Recognizing a phage virion morphogenesis protein with a minibinder

This site on a phage virion morphogenesis protein from the Terrabacteria group poses a mixed chemical problem. An exposed strand edge offers backbone hydrogen bonds, while the surrounding helices present hydrophobic side chains interspersed with charged ones. A binder must cover the nonpolar surface without leaving polar groups stranded. All structures and effects described here come from computational prediction, and none has been confirmed by experiment.

The target sequence is: MGVRISGDLEGLERRLRSMRDLSLRPAARKIGEALVSSSIRRFNEQKAPDGTPWQPLAASTIAPRKRDFTRSGRLRKSAERRLVNRKILIQTARLRNSIAFTVNGTTVAVGTNVVYAATHQFGAKAGAFGRTSRGQAIPFGDIPARPFLGISREDQVEIERILKGGLDTL

The starting 70-residue binder is: MKLFRKFIKKLFKIKKNKDKGSFYLLNIKKLGKIYEILKDFPEYKYINDDDDDDDDEIMEKIVKEVEKND

Predicted starting complex, target first:
């Protein structure tokens, strides 16, 4: 069964065209601000746009401790993960602080220009970026996805509210 | 409107760029046009959650109509 669209589409287009640059720009800026705010909130709450919690990012002591080593003197796997997590935590703070929006015409872009954003958003398998000169995988182990970019249900409601307010006042 | 919110998701696009980070884009002009269409044709404001496939067909036809006039 197909969709029937009736009514005055030409009149609707004329109205939208007359509002395009001036009336939609304030709405686009408000939407950008809301989406940046919600993206930053995901870092504070450590959850994805769909509400799924991230694998935790815990602050930890950087220096190895005696308990970090086995009796044979090898660094325990847990100690290795703790040191990698510290680097990820520092990168995560920089990533959060880099989130911004731009408005180009009537298009809103939300995100960050930090190069490791894609790894945070989508994760990475061990070795996905090649190897060091000493043959170690980059990254050393799998990195789980910790999504921060996206449009949650709450975001959808807010976008609709902002658009309704902007369009109804014209 | 539940259908309008589905359009927000449908028009959402994440761009992955190795050299420039990660962004997603929303075309506010298209979303505004879709909102006005749904406002003028209230029979499409709410579609039951029974079958998302019907929603996809309807949404594609509306997007095509909006893009014809853009």
């Amino acid at each position: 069964m197909g969709v029937r669209i009736s009514g005055d589409l030409e009149g609707l287009e004329r109205r939208l065209r007359s509002m395009r640059d001036l009336s939609l720009r304030p709405a686009a800026r408000k939407i950008g601000e809301a989406l940046v705010s919600s993206s930053i909130r995901r870092f504070n709450e450590q959850k994805a746009p769909d509400g799924t919690p991230w694998q935790p990012l815990a602050a930890s002591t950087i220096a190895p401790r005696k308990r970090d080593f086995t009796r044979s003197g090898r660094l325990r796997k847990s100690a290795e993960r703790r040191l990698v997590n510290r680097k990820i935590l520092i990168q995560t703070a920089r990533l959060r602080n880099s989130i911004a929006f731009t408005v180009n015409g009537t298009t809103v872009a939300v995100g960050t220009n930090v190069v490791y954003a894609a790894t945070h958003q989508f994760g990475a398998k061990a070795g996905a970026f090649g190897r060091t000169s000493r043959g170690q995988a980059i990254p050393f182990g799998d990195i789980p996805a910790r999504p921060f970019l996206g449009i949650s249900r709450e975001d959808q409601v807010e976008i609709e509210r902002i658009l309704k307010g902007g369009l109804d006042t014209l | 409107m539940k259908l309008f919110r589905k359009f927000i998701k449908k028009l959402f696009k994440i761009k992955k760029n190795k050299d420039k980070g990660s962004f997603y884009l929303l075309n506010i002009k298209k979303l505004g046009k879709i909102y006005e269409i749904l406002k003028d044709f209230p029979e499409y404001k709410y579609i039951n959650d029974d079958d998302d496939d019907d929603d996809d067909e309807i949404m594609e036809k509306i997007v095509k109509e909006v893009e014809k006039n853009d």

In the starting model, binder residues 22 to 26 pair with the target strand running from V108 to T112. The binder's first helix lies against target I151, Q156 and E160, and its second reaches target L12, L16 and L167. Mutations are always in the binder, and each mutant is compared with the working design, the best found up to that point.

The first mutant is E36V. Binder E36, in the second helix, forms a salt bridge with target R15 and rests against L16 and L167. The prediction flags a possible loss of affinity, and the mutation is dropped. No reliable bound arrangement emerges. Short, branched valine has neither the charge nor the reach of glutamate, and it favors a helix less, so several causes are plausible.

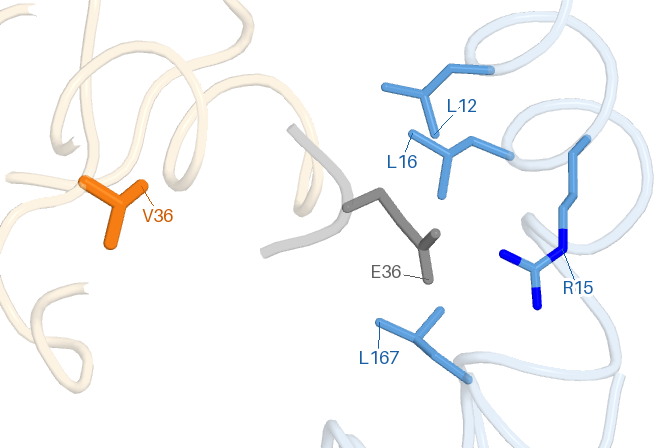
E36V overlaid on the earlier pose near target L12, R15, L16 and L167, with the old side chain gray, the new one orange and target residues blue. Each close-up shows one of several predicted models, with close polar atoms joined by dashes; only those that persist from model to model count as bonds in the text.

I28V shortens a residue in the same helix that touches target A28, T106 and V108 and makes a backbone hydrogen bond with T106. The predicted hold on the target is tighter, and this becomes the working design. Valine keeps the hydrogen bond and trades V108 for target I31, while binder K29 gains a backbone hydrogen bond to T106. The smaller side chain may let the helix settle more comfortably.

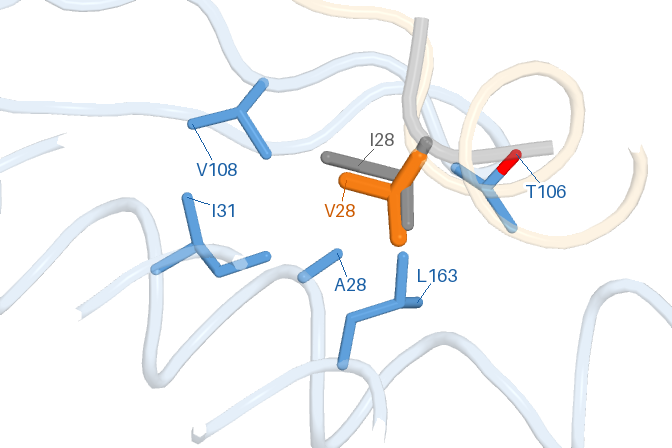
I28V among target A28, I31, T106, V108 and L163.

In R5L+L26I+E36D, binder R5 starts out against target Q156 and paired with E160, L26 bonds to the V108 backbone and touches I159, and E36 meets R15, M19 and L167. The combination is likely to be very detrimental to binding and is discarded. The model cannot place this binder with confidence. A removed charge, a reshaped strand residue and a shortened acid could each contribute.

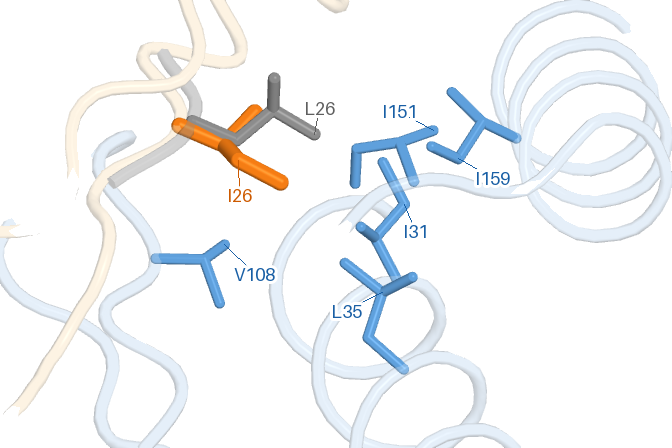
L26I near target I31, L35, V108, I151 and I159.

K29N replaces a lysine that forms a salt bridge with target D21, touches L24 and T106, and hydrogen bonds to T106 through its backbone. The prediction suggests no real change in affinity, so lysine stays. Asparagine bonds to the backbone of target L22 and L24, perhaps exchanging one polar attachment for another of similar worth.

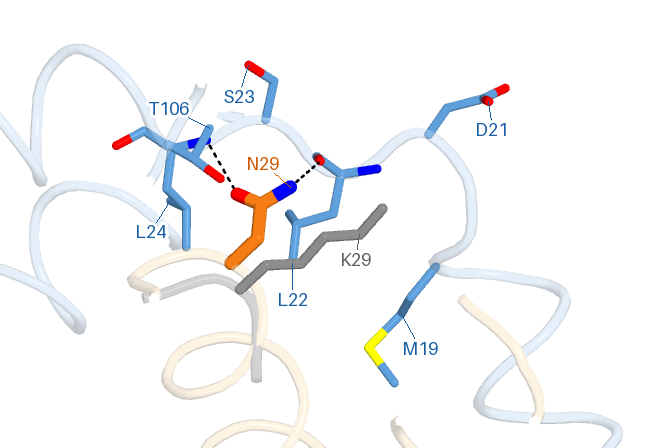
K29N beside target D21, L22, L24 and T106.

L25I+F41Q alters a strand leucine lying on target T107 and A109 and a loop phenylalanine lying on target I5. The modelled grip is looser, and neither mutation is kept. Isoleucine retains only A109, glutamine finds no lasting partner, and binder E36 loses its bridge to R15. Reduced nonpolar coverage may be responsible, but the two mutations cannot be separated.

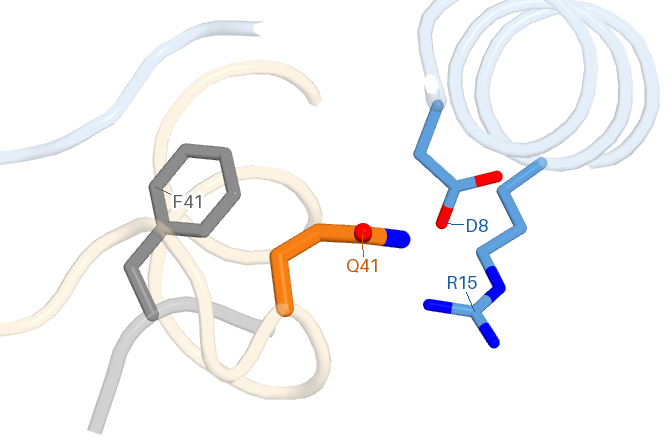
F41Q near target D8 and R15, with the old binder overlaid on the new pose.

G32L+Y46V+I58F changes three helical positions. Binder G32 grazes target M19, L163 and L167, Y46 has no regular partner, and I58 touches V3. This mutant is expected to weaken binding and is set aside. The new leucine does reach L163 and L167, the valine stays unengaged, and the phenylalanine still meets V3. Binder K29 loses its hydrogen bond to T106, so the added bulk may displace the second helix.

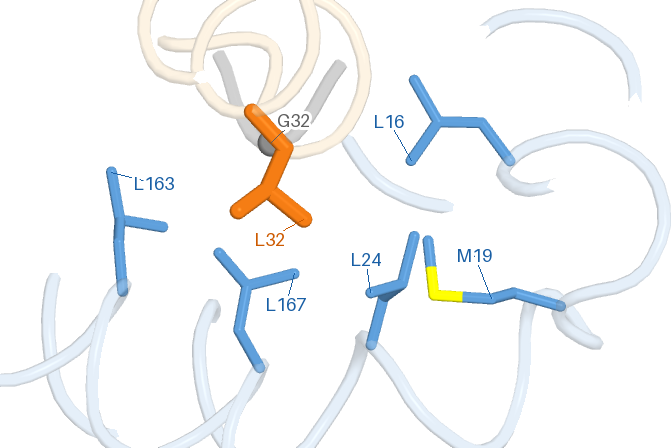
G32L facing target L16, M19, L24, L163 and L167.

S22L+F23W enlarges neighbors on the binder strand. S22 contributes only a backbone hydrogen bond with target T112, while F23 lies along A109 to N113. The prediction points to a gain in affinity, and both mutations enter the working design. Leucine preserves the backbone bond and reaches target A117, Q121, F122 and L149. Tryptophan extends to A100 and hydrogen bonds with N113 and the T112 backbone. Adjacent strand side chains point in opposite directions, so the pair probably fills space on both faces, although their separate shares are unknown.

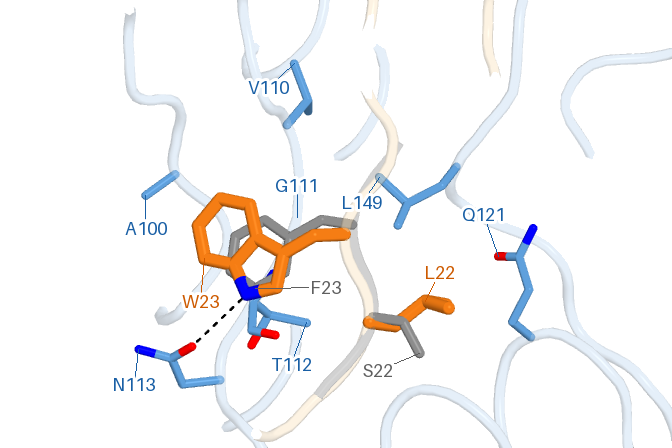
S22L and F23W with target A100, V110, T112, N113, Q121 and L149.

K20P+E36V+Y44L involves a loop lysine that only brushes target T112 and N113, the glutamate now paired with target R20, and a tyrosine without a steady contact. The predicted hold is much looser, and the mutant is rejected. No dependable complex is obtained. E36V is the natural suspect, since it was unfavorable alone.

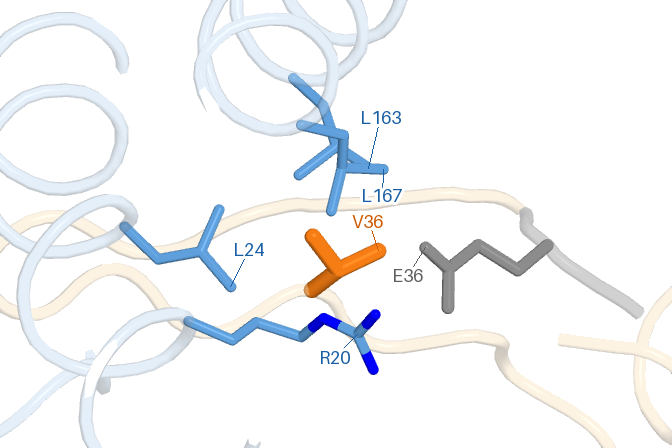
E36V overlaid on the earlier pose near target R20, L24, L163 and L167.

K20P+K33M combines the same loop mutation with replacement of a second-helix lysine that currently has no stable partner. The pair is likely neutral for binding and is not adopted. Proline touches target V115, and methionine lies against L16 and M19. These contacts look chemically suitable, and they do not explain the lack of benefit.

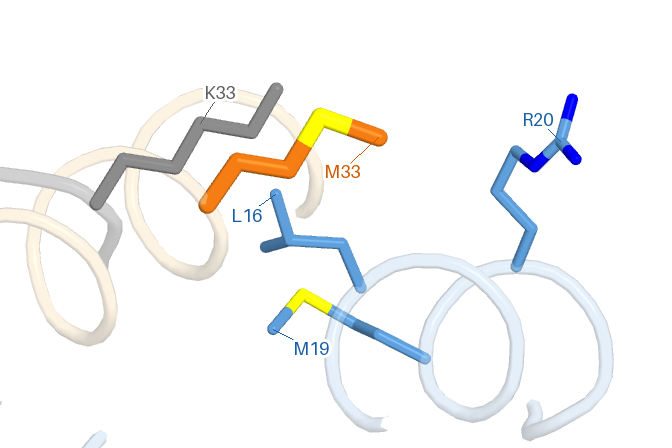
K33M beside target L16, M19 and R20.

K20P+F41N+E65L again changes the lysine near target T112 and N113, along with binder F41 and E65, neither of which holds a steady contact in the working design. A possible affinity gain is predicted, and all three are carried forward. Proline remains peripheral and asparagine unengaged, but the leucine, in the binder's last helix, settles against target L9, L12, E13 and L16. Covering this largely hydrophobic helix face suits leucine better than a carboxylate and is the likeliest explanation, though E65L is not tested alone.

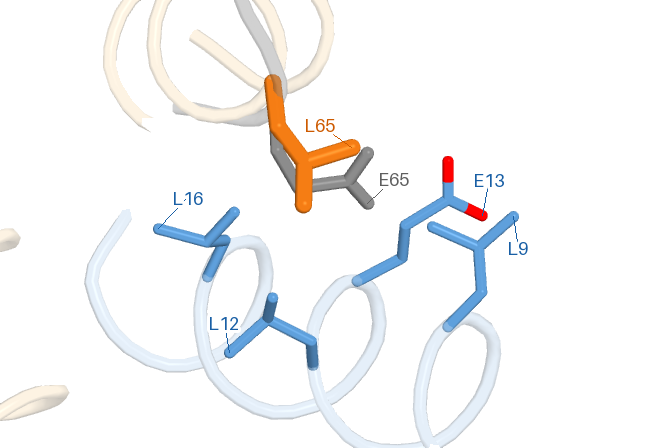
E65L against target L9, L12, E13 and L16, with the old binder overlaid on the new pose.

E36V is now made in this background, where the glutamate pairs with target R15 and touches M19 and L167. The computed hold is far weaker, so glutamate remains. Once more the model finds no convincing placement. With the mutation isolated, the result suggests that the contacts acquired elsewhere cannot make up for valine here.

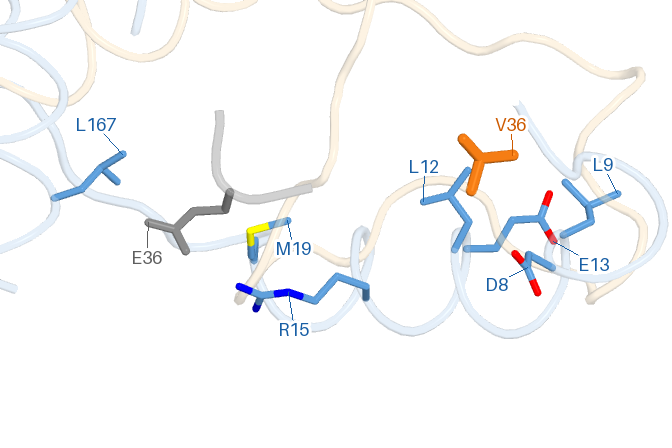
E36V overlaid on the earlier pose near target L12, R15, M19 and L167.

E57K reverses the charge of a last-helix residue that has no consistent target contact. It is expected to be neutral for binding and is left out. Lysine only skims target V3, which fits a position too peripheral for its charge to matter much.

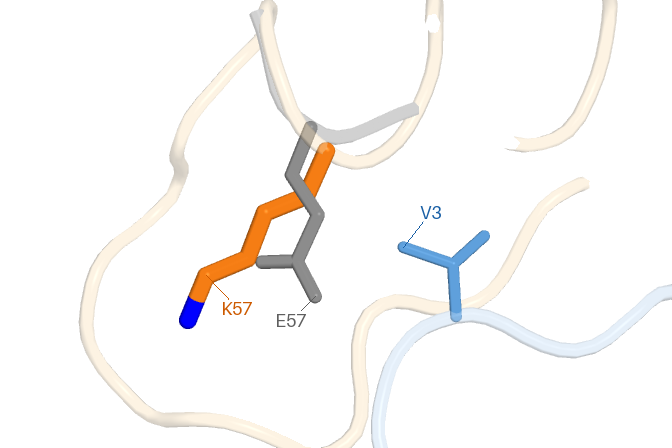
E57K near target V3.

D40E lengthens a second-helix acid that forms a salt bridge with target R15. The model indicates little effect on affinity, and aspartate stays. Glutamate makes the same bridge, while binder E36 loses its own to R15. Either acid apparently serves at position 40, and the value of E36 probably goes beyond that one ion pair.

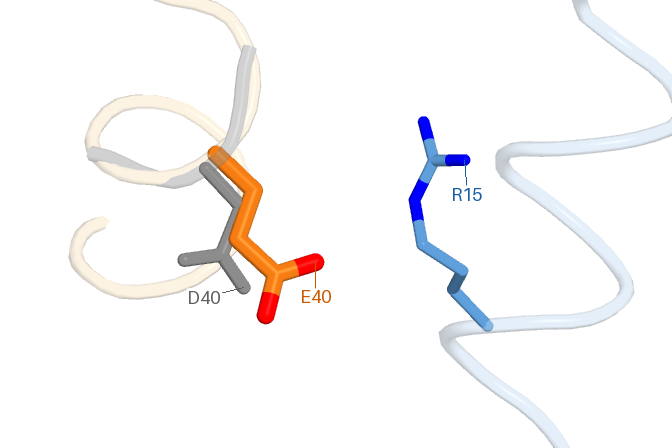
D40E beside target R15.

L22A+L65Q replaces two binder leucines, one against target A117, Q121, F122 and L149, the other against L9, L12, E13 and L16. The predicted grip loosens, and both leucines are retained. Alanine keeps the backbone bond with T112, but its side chain reaches only A117, and glutamine makes no lasting contact. This supports a role for hydrophobic coverage without showing which patch matters more.

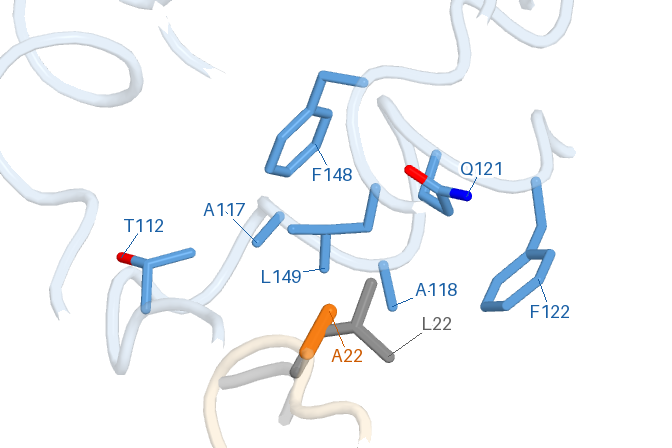
L22A with target T112, A117, Q121, F122 and L149.

Y44I+N69F changes a tyrosine in marginal contact with target V3 and L12 and an asparagine resting on E13 and L16. Binding is likely to be about the same, and the working design stands. Isoleucine meets target I5 and phenylalanine adds R17, while binder L65 and V66 give up contact with E13 and L16, respectively. The packing seems redistributed more than improved.

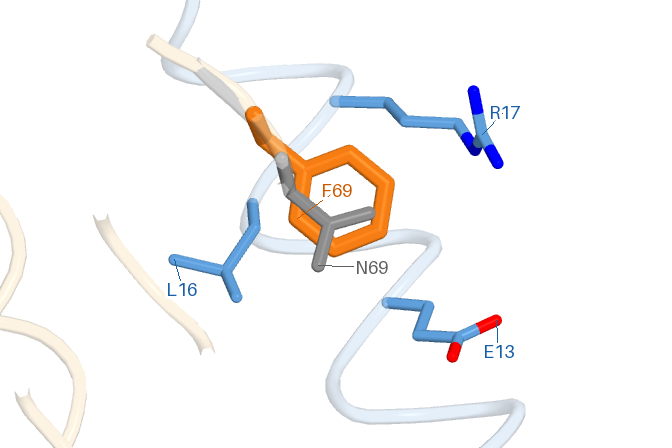
N69F alongside target E13, L16 and R17.

K33M+D40E+Y44L alters a lysine now lying on target L16 and M19, the aspartate paired with R15, and the tyrosine skirting V3 and L12. The prediction shows no clear shift in affinity, and none is kept. Methionine covers the same residues as lysine, glutamate keeps the bridge and adds L12, and leucine stays marginal. The hydrocarbon stem of lysine may already supply what position 33 needs.

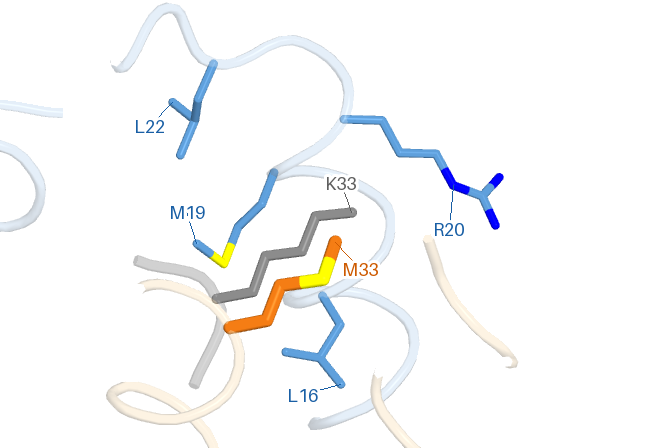
K33M near target L16, M19, R20 and L22.

K61E reverses another charge in the last helix, at a residue in slight contact with target I5. The modelled hold is neither tighter nor looser, so lysine stays. Glutamate lies against target G2 and V3, but this end of the target chain seems to offer little reward.

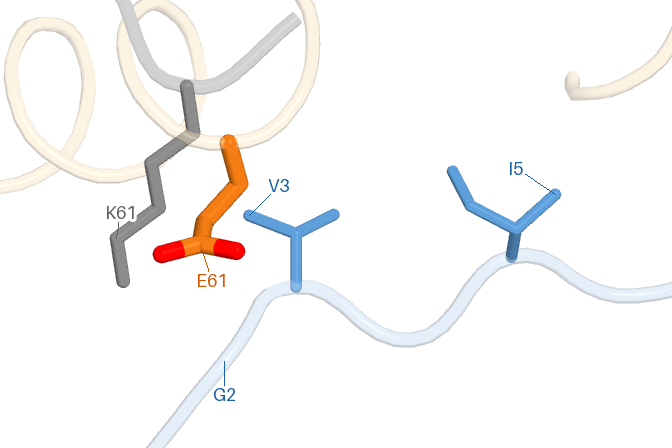
K61E near target G2, V3 and I5.

L22M replaces the strand leucine that bonds to the target T112 backbone and touches A117, Q121, F122 and L149. It is predicted to be neutral for binding, and leucine is kept. Methionine preserves these contacts and adds A118 and F148. The pocket appears to accept either sizable nonpolar residue, with methionine's extra reach perhaps offset by the cost of ordering a flexible chain.

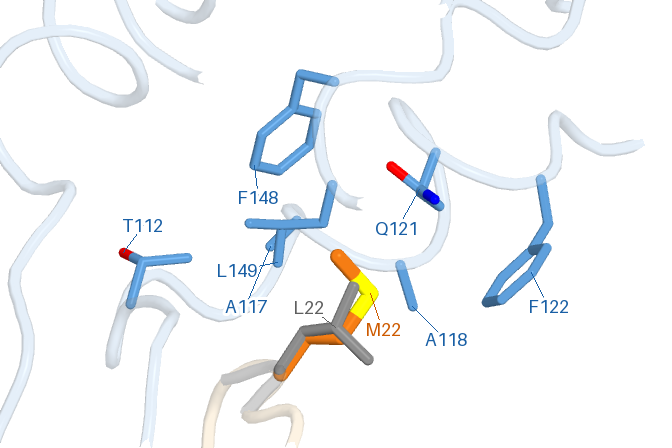
L22M among target A117, A118, Q121, F122, F148 and L149.

I8N puts an amide in place of a first-helix isoleucine lying on target I151, Q156 and I159. The prediction flags a possible loss of affinity, and isoleucine is retained. Asparagine touches only I151, and binder M1 and R5 lose their hydrogen bond and salt bridge to target E160. The isoleucine probably seats this helix on a nonpolar patch, helping to position its polar neighbors.

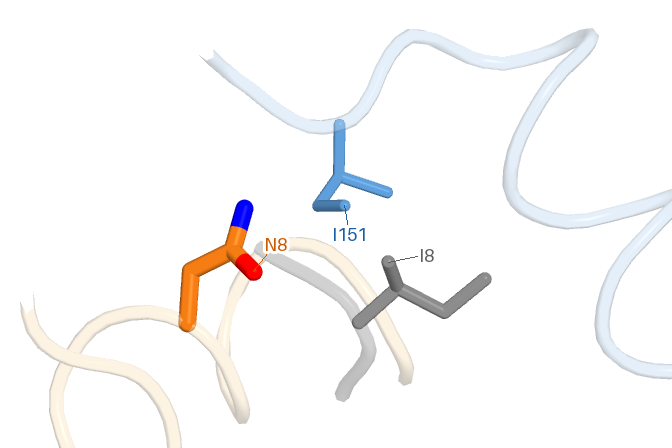
I8N near target I151, with the old binder overlaid on the new pose.

The best design overall carries K20P+S22L+F23W+I28V+F41N+E65L. It has a confidently modelled interface and is predicted to bind far better than the starting design.

Its sequence is: MKLFRKFIKKLFKIKKNKDPGLWYLLNVKKLGKIYEILKDNPEYKYINDDDDDDDDEIMEKIVKLVEKND

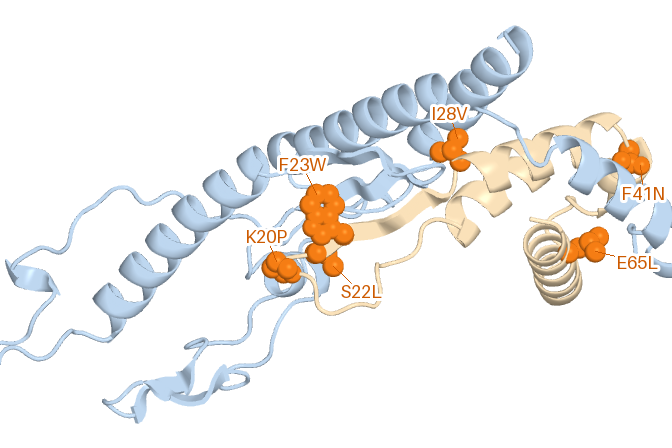
The final complex, with the target pale blue, the binder pale orange and side chains that differ from the start shown as orange spheres.

The predictions favor a binder that pairs its strand with the backbone of target V108, V110 and T112 and surrounds that pairing with fitted side chains. Binder position 22 suits leucine or methionine, directed toward target A117, F122 and L149, accompanied by tryptophan at 23 over A100 and N113. Valine is preferred to isoleucine at 28, beside target A28 and I31. On the flanks, the models favor isoleucine at binder position 8 against target I151 and I159, and leucine at 65 against L9, L12 and L16. The evidence for 23 and 65 comes only from combined mutations.

Among the charged binder residues, the predictions most clearly favor keeping glutamate at 36, near target R15, M19 and L167, while either acid serves at 40 and R5 complements target E160. They argue against valine at 36 and asparagine at 8 and, less directly, against aspartate at 36, alanine at 22, glutamine at 65 and added bulk at 32. Charge reversals at 57 and 61 and extra contacts at the margins bring no predicted advantage.